Student: Which surface of the target, ribosome-binding factor A from Calditerrivibrio nitroreducens, does this 94-residue minibinder cover?

Target: MKKETFRDRRVGELLKEEISRIVQYEVKNPNIHGLIITDVVVTKDLSLARVYIRSFDGTDMEVLRQELDLAKNFIYSKLKKSIKIKKVPSLSFFVDNTLDYASKIEELLKQVKQQD

Starting binder: SLLEYYKRTFRRIRKSKKKAERRLRRLIESGDNSPETIKRIKEISELLIEVNPFMNFLAFRIRRLEMEAEESEEDEEEDEEEEEEEERKRRRNQ

Modelled complex:
């Protein structure tokens, strides 16, 4: 049980590092910049990898997601060549809105305090 | 680190949530039935309904990052043990 859970997370961590490298050094798209991959969540059967991204330079994160989605087959092809696992998961890209939503929540809660 | 940032954010939101809950309780207990107070009660209640699922999500992300750190430490220890055992076997066979 623990080793299978640990293995699934290790695959996600490996993909996170390798997808980051491919995006940074091998994807030649000037519209893809200022991006961080914050997490890669892999299903237990290794069929799907959910790749979460954020911007650190103010680039519109939905634009980044769309550009990554257009480059998806290229990224997948590079993964298959560089990673030595039998089943490389299919990729899906998602905007990581965690920090933006946290800021919204904090601001709304601050407004409650200020009306005291 | 991302983990520390999420932890600080979680603590800030938890603290502010508790203050909002106290404000809501005071408004309800005041017995004030004015339209302004009723609107305020509804606004705070709806906000708290959104806050709870988000805090659960943050806790999940925090726990996942903590487990990843623990498993990396365990994996390093296992790899070191395997290297030591392999080295011992090589020395014995020579």
């Amino acid at each position: 049980m623990k080793k299978e859970t640990f293995r699934d997370r290790r695959v996600g961590e490996l993909l996170k590092e390798e997808i980051s490298r491919i995006v940074q050094y091998e994807v030649k798209n000037p519209n893809i910049h200022g991006l961080i991959i914050t997490d890669v969540v892999v299903t237990k059967d290794l069929s799907l990898a959910r790749v979460y991204i954020r911007s650190f330079d103010g680039t519109d994160m939905e634009v980044l997601r769309q550009e990554l989605d257009l480059a998806k087959n290229f990224i997948y092809s590079k993964l298959k060549k560089s990673i030595k696992i039998k089943k490389v998961p299919s990729l899906s890209f998602f905007v990581d809105n965690t920090l933006d939503y946290a800021s919204k929540i904090e601001e709304l809660l601050k407004q409650v305090k200020q009306q005291d | 680190s991302l983990l520390e940032y999420y932890k600080r954010t979680f603590r800030r939101i938890r603290k502010s949530k508790k203050k909002a809950e106290r404000r809501l309780r005071r408004l309800i207990e005041s017995g004030d039935n004015s339209p302004e107070t009723i609107k305020r009660i509804k606004e705070i209640s709806e906000l708290l309904i959104e806050v709870n699922p988000f805090m659960n999500f943050l806790a999940f992300r925090i726990r996942r990052l903590e487990m990843e750190a623990e498993e990396s430490e365990e994996d390093e220890e296992e790899d070191e043990e395997e290297e030591e055992e392999e080295e011992r076997k090589r020395r014995r066979n020579q």

Tutor: Its two helices cover the target's C-terminal helix and reach neighbouring strands and the N-terminal helix. All structures and binding effects here are computed, not measured. Each variant edits the parent sequence, the best binder so far.

Student: Evaluate arginine 40 to glutamine with arginine 64 to phenylalanine.

Tutor: Predicted affinity falls sharply. In the parent sequence, these second-helix arginines form a hydrogen bond to target Gln115 and a salt bridge to target Asp39, respectively. The variant has no reliable placement, and either loss could matter.

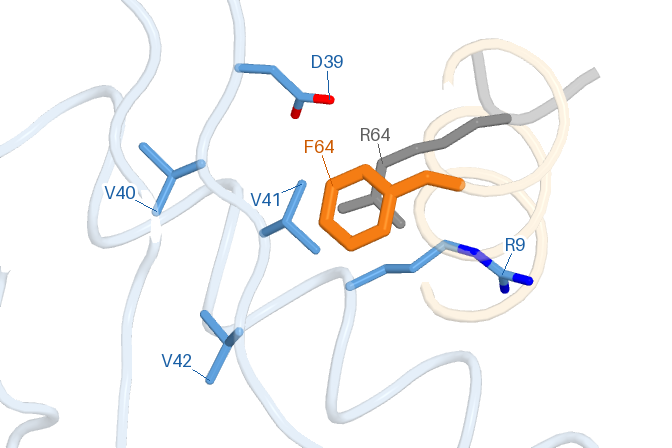
Arginine 64 to phenylalanine, overlaid on the parent pose near target Asp39, with the old side chain gray, the new orange and target residues blue. The close-ups each come from a single predicted structure, whose polar contacts are dashed; only those that persist from model to model count as bonds in the text.

Student: Does leucine 2 to phenylalanine with leucine 47 to isoleucine weaken the interaction?

Tutor: No, it is predicted to be essentially unaffected. Binder Phe2 adds target Ile36 to its Thr38 contact, while binder Ile47 keeps target Leu108 but loses Leu109. We keep the parent sequence.

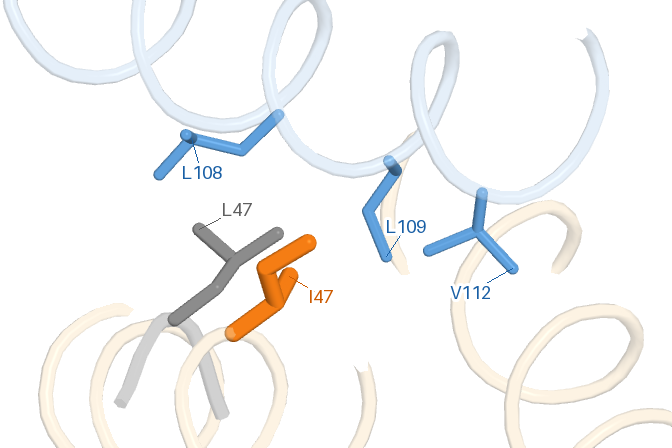
Leucine 47 to isoleucine beside target Leu108 and Leu109.

Student: What is your verdict on serine 16 to arginine with glutamate 68 to alanine?

Tutor: Neutral; predicted binding is flat. Binder Arg16 reaches target Lys110 as well as Leu109, and binder Ala68 removes a negative charge near target Glu13 and Asp39. Neither edit is retained.

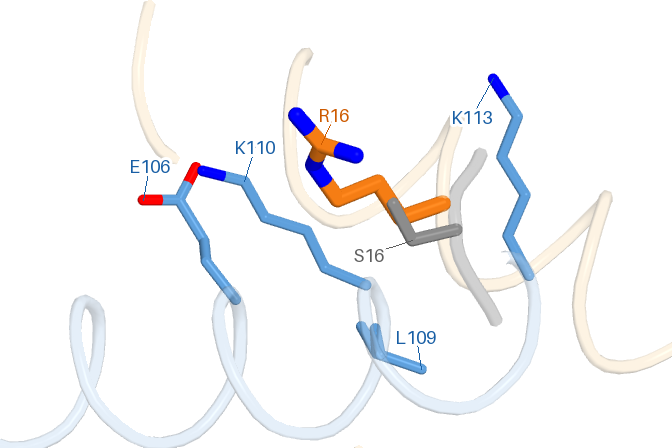
Serine 16 to arginine beside target Leu109 and Lys110.

Student: Suppose we introduce arginine 61 to lysine and aspartate 79 to alanine.

Tutor: Binding is expected to improve, so both enter the parent sequence. Binder Lys61 gives up a hydrogen bond to target Thr98 but pairs with Asp39 as well as Asp96. That acidic pair plausibly explains the gain, though Ala79, without steady target contact, may contribute.

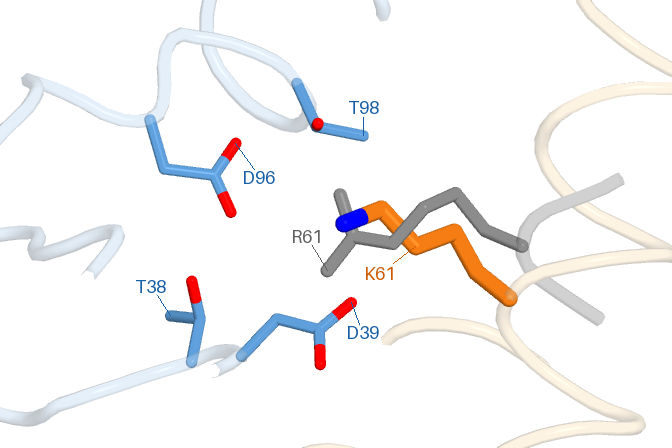
Arginine 61 to lysine near target Asp39, Asp96 and Thr98.

Student: What follows from isoleucine 13 to tyrosine with glutamate 50 to leucine?

Tutor: Predicted binding becomes much weaker, with no trustworthy pose. Binder Ile13 nestles against target Ala102, Ile105 and Glu106, where tyrosine may be too bulky. Leucine also cannot reproduce binder Glu50's hydrogen bond to target Tyr101.

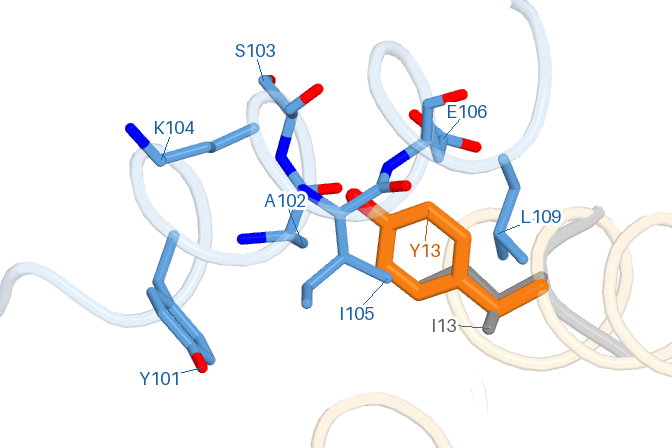
Isoleucine 13 to tyrosine, overlaid on the parent pose near target Ala102, Ile105 and Glu106.

Student: Evaluate leucine 47 to arginine with leucine 65 to lysine.

Tutor: Computed affinity drops steeply, and docking is uncertain. Binder Leu47 rests on target Leu108 and Leu109, an oily patch probably unsuited to charge. Binder Leu65 only grazes target Lys16, but lysine there could repel it.

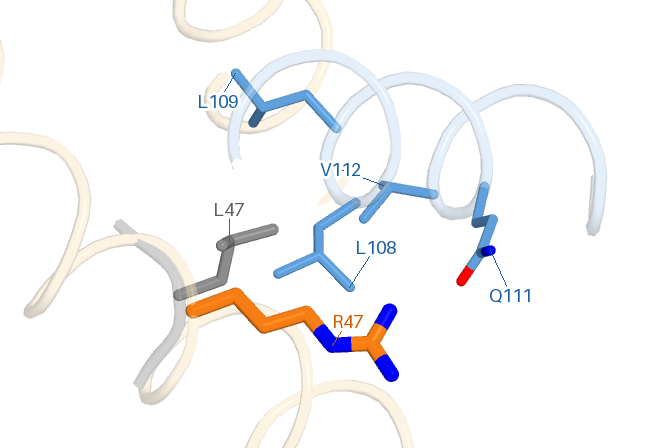
Leucine 47 to arginine, overlaid on the parent pose near target Leu108 and Leu109.

Student: Does methionine 67 to isoleucine with glutamate 83 to leucine weaken the interaction?

Tutor: No, the modelled interaction tightens, and both carry forward. The edited residues hardly explain it: Ile67 touches target Arg9 less than methionine does, and position 83 has no steady contact. Elsewhere, binder Tyr5 and Thr9 gain contacts with target Phe56 and Leu99, respectively.

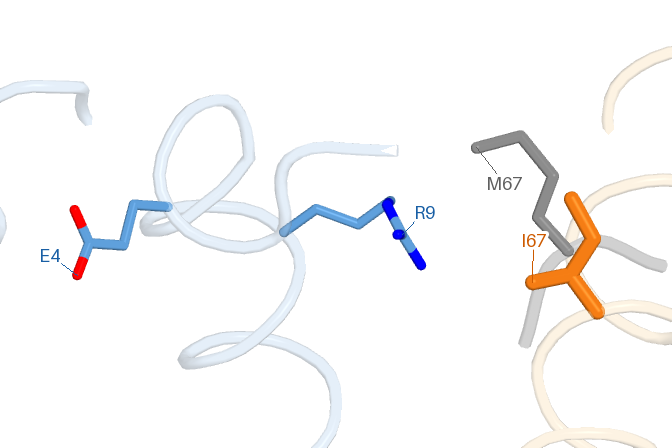
Methionine 67 to isoleucine near target Glu4 and Arg9.

Student: How do you judge arginine 23 to glutamine with arginine 40 to leucine?

Tutor: Strongly unfavourable; predicted binding goes down. The salt bridge to target Asp116 and hydrogen bond to Gln115 disappear. Both replacements touch target Val112, but the binder shifts, and its Val51 loses target Ile105. Those polar links may help position it.

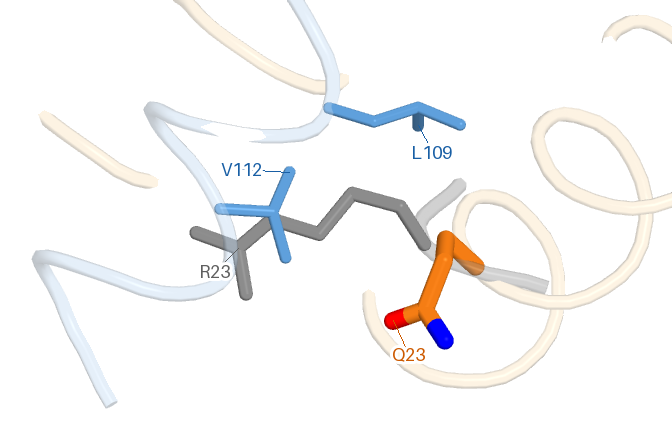
Arginine 23 to glutamine near target Leu109 and Val112, with the old binder overlaid on the new pose.

Student: Suppose we make serine 16 to arginine and arginine 40 to tyrosine.

Tutor: Little change is expected, so the parent sequence stays. Binder Arg16 again reaches target Lys110. Binder Tyr40 hydrogen-bonds to the backbone of target Lys113 instead of to Gln115, suggesting that arginine is replaceable here.

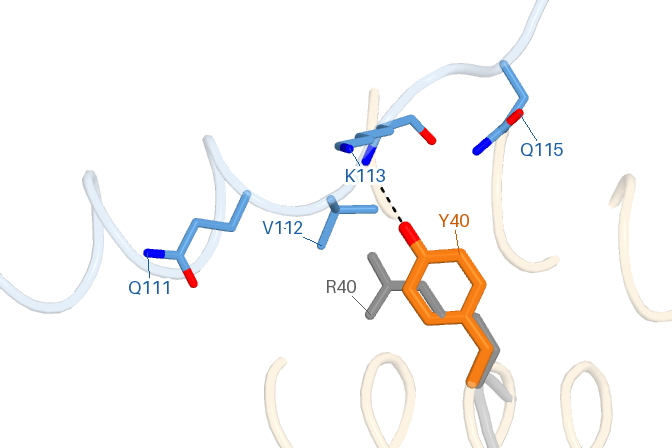
Arginine 40 to tyrosine near target Lys113 and Gln115.

Student: What consequence does phenylalanine 54 to valine with serine 72 to aspartate have?

Tutor: Modelled binding becomes far weaker. Binder Phe54 spans target Thr98, Tyr101 and Ala102; the smaller valine loses Thr98, though it gains Ile105. Binder Asp72 also brings negative charge near target Glu13. Either could hurt.

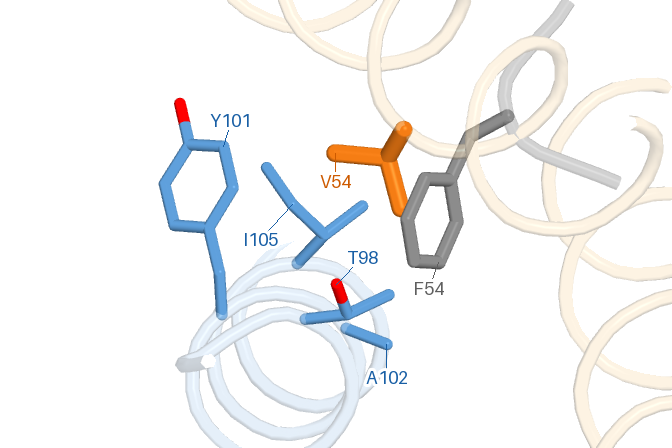
Phenylalanine 54 to valine among target Thr98, Tyr101, Ala102 and Ile105.

Student: Evaluate tyrosine 5 to glutamate with serine 16 to arginine.

Tutor: Predicted affinity increases, and both join the parent sequence. In the first helix, Glu5 trades contact with target Phe56 for a salt bridge to Arg54, while keeping Leu99. Binder Arg16 again touches target Leu109 and Lys110, but its earlier pairings are neutral, making Glu5 the likelier contributor. Binder Phe60 and Arg64 also gain target Met1 and Glu4, respectively.

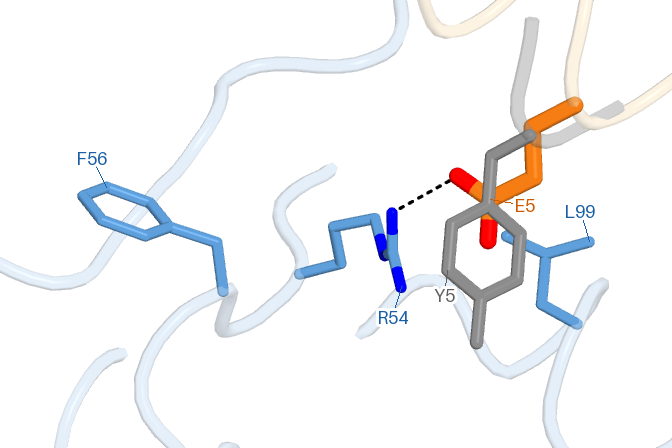
Tyrosine 5 to glutamate near target Arg54, Phe56 and Leu99.

Student: Does valine 51 to threonine with glutamate 71 to isoleucine weaken the interaction?

Tutor: Yes, it is predicted to. The more polar binder Thr51 keeps target Ile105 but loses Leu109, and binder Ile71 forfeits salt bridges to target Arg9 and Arg10. Both packing and charge pairing appear to suffer.

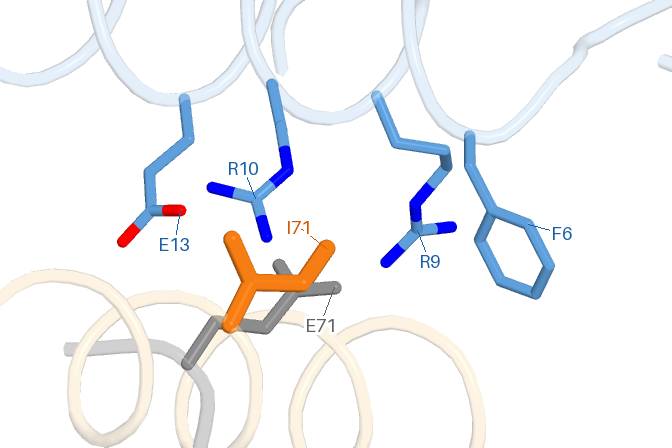
Glutamate 71 to isoleucine near target Arg9, Arg10 and Glu13.

Student: What is your verdict on arginine 40 to glutamate with glutamate 71 to isoleucine?

Tutor: Very unfavourable; computed binding falls. The bridges to target Arg9 and Arg10 vanish again. Binder Arg40 now only brushes target Gln115, and glutamate merely brushes Lys113, so these contacts leave the size of the drop unexplained.

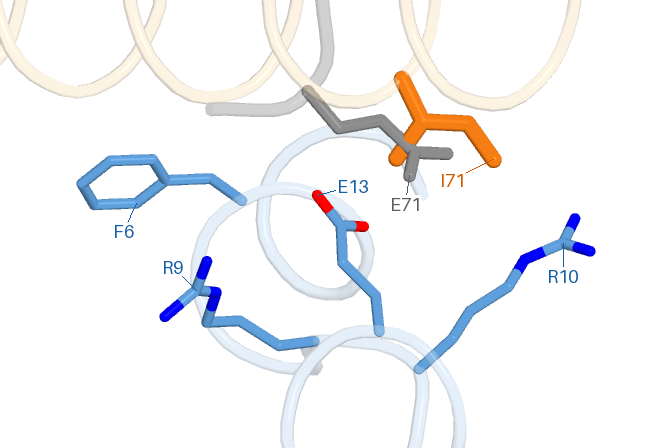
Glutamate 71 to isoleucine beside target Arg10 and Glu13.

Student: Suppose we introduce glutamate 4 to glutamine and glutamate 77 to aspartate.

Tutor: Probably little change in predicted binding. Neither binder position steadily touches the target, before or after, and neither edit is kept.

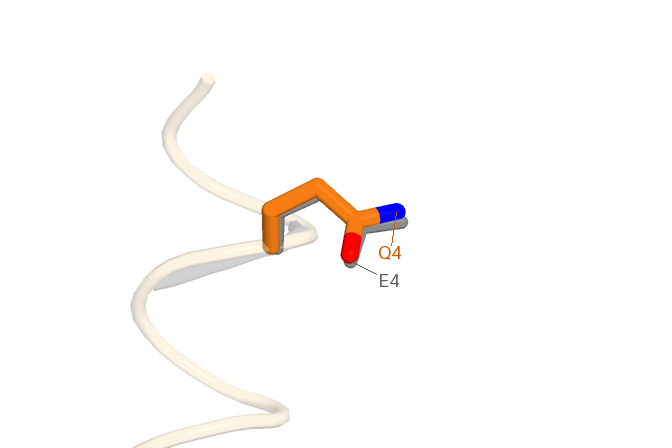
Glutamate 4 to glutamine, with no target residue close enough to draw.

Student: What follows from leucine 48 to aspartate with valine 51 to alanine?

Tutor: Predicted binding becomes weaker. Binder Ala51 scarcely reaches target Ile105 and Leu109, which valine covers. Position 48 makes no lasting target contact, though aspartate could destabilise the binder's helix.

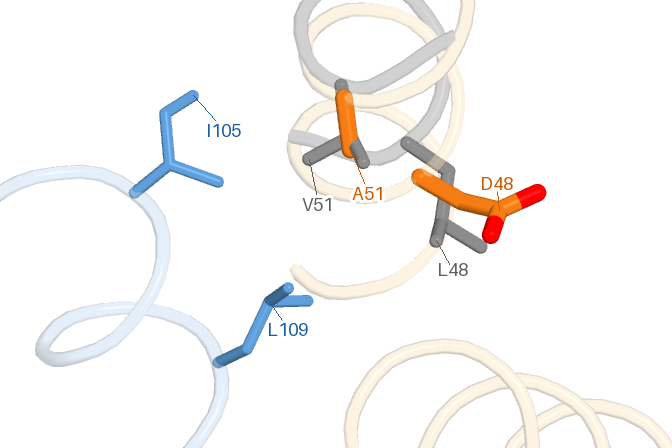
Valine 51 to alanine and leucine 48 to aspartate, with target Ile105 and Leu109.

Student: Evaluate leucine 58 to methionine with aspartate 75 to glutamate.

Tutor: Modelled affinity decreases, for no obvious reason. Binder Glu75 preserves the salt bridge to target Arg10, and binder Met58, like leucine, makes only glancing contact. Binder Lys61 does lose its packing against target Thr98.

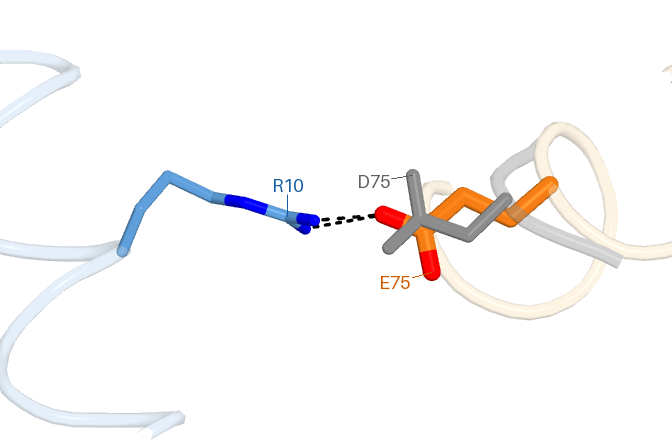
Aspartate 75 to glutamate beside target Arg10.

Student: Does glutamate 5 to arginine with tyrosine 6 to phenylalanine weaken the interaction?

Tutor: Yes, in the prediction. Binder Arg5 replaces the salt bridge to target Arg54 with like charges side by side. Binder Phe6 keeps tyrosine's contacts with target Thr98 and Leu99, so the charge reversal is the likelier cause.

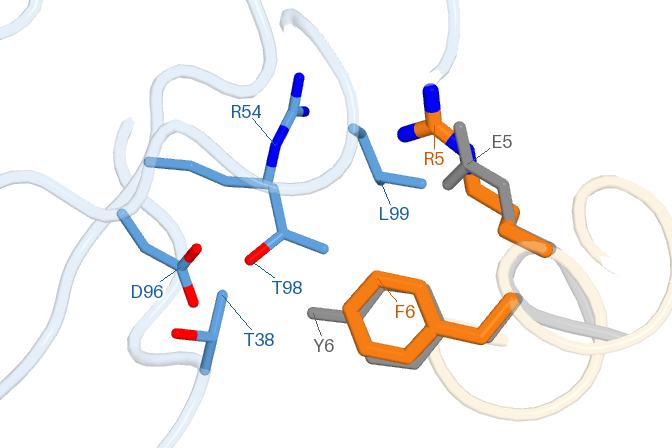
Glutamate 5 to arginine and tyrosine 6 to phenylalanine near target Arg54, Thr98 and Leu99.

Student: How do you judge lysine 19 to glutamate with lysine 61 to arginine?

Tutor: Unfavourable; predicted binding goes down. Binder Glu19 only skims target Lys113. Binder Arg61 loses target Thr98 but keeps Asp96 and adds Asp39 and the Thr38 backbone. The contacts do not explain the decline, although it fits the earlier gain with lysine.

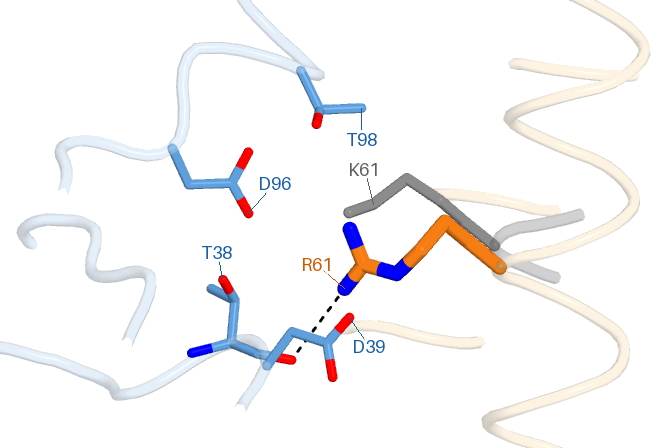
Lysine 61 to arginine near target Thr38, Asp39, Asp96 and Thr98.

Student: Which design is best overall?

Tutor: The parent sequence carrying Glu5, Arg16, Lys61, Ile67, Ala79 and Leu83. It has a confidently modelled interface and is predicted to bind far better than the start.

Final binder: SLLEEYKRTFRRIRKRKKKAERRLRRLIESGDNSPETIKRIKEISELLIEVNPFMNFLAFKIRRLEIEAEESEEDEEEAEEELEEEERKRRRNQ

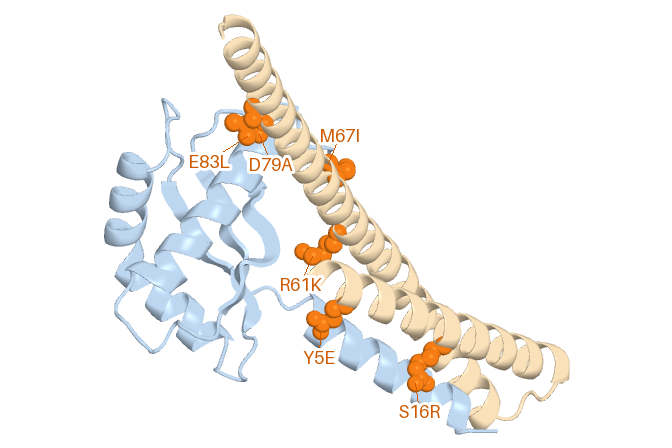
The final complex, target pale blue and binder pale orange, with side chains that differ from the start as orange spheres.

Student: What does this target want from a binder?

Tutor: The predictions favour a hydrophobic centre against its C-terminal helix: binder Ile13, Leu47 and Val51 covering target Ala102, Ile105, Leu108 and Leu109, with aromatic Phe54 beside target Tyr101.

Around that, they favour complementary charges: binder Glu5 for target Arg54, Lys61 for target Asp96, Arg64 for target Glu4 and Asp39, and Glu71 and Asp75 for the target's Arg9 and Arg10 patch. Binder position 40 accommodates arginine or tyrosine.

They argue against shrinking binder positions 51 and 54, adding bulk at 13 or charge at 47, making 5 positive, or removing the acid at 71. Since the edits come in pairs, each single-position preference remains an inference.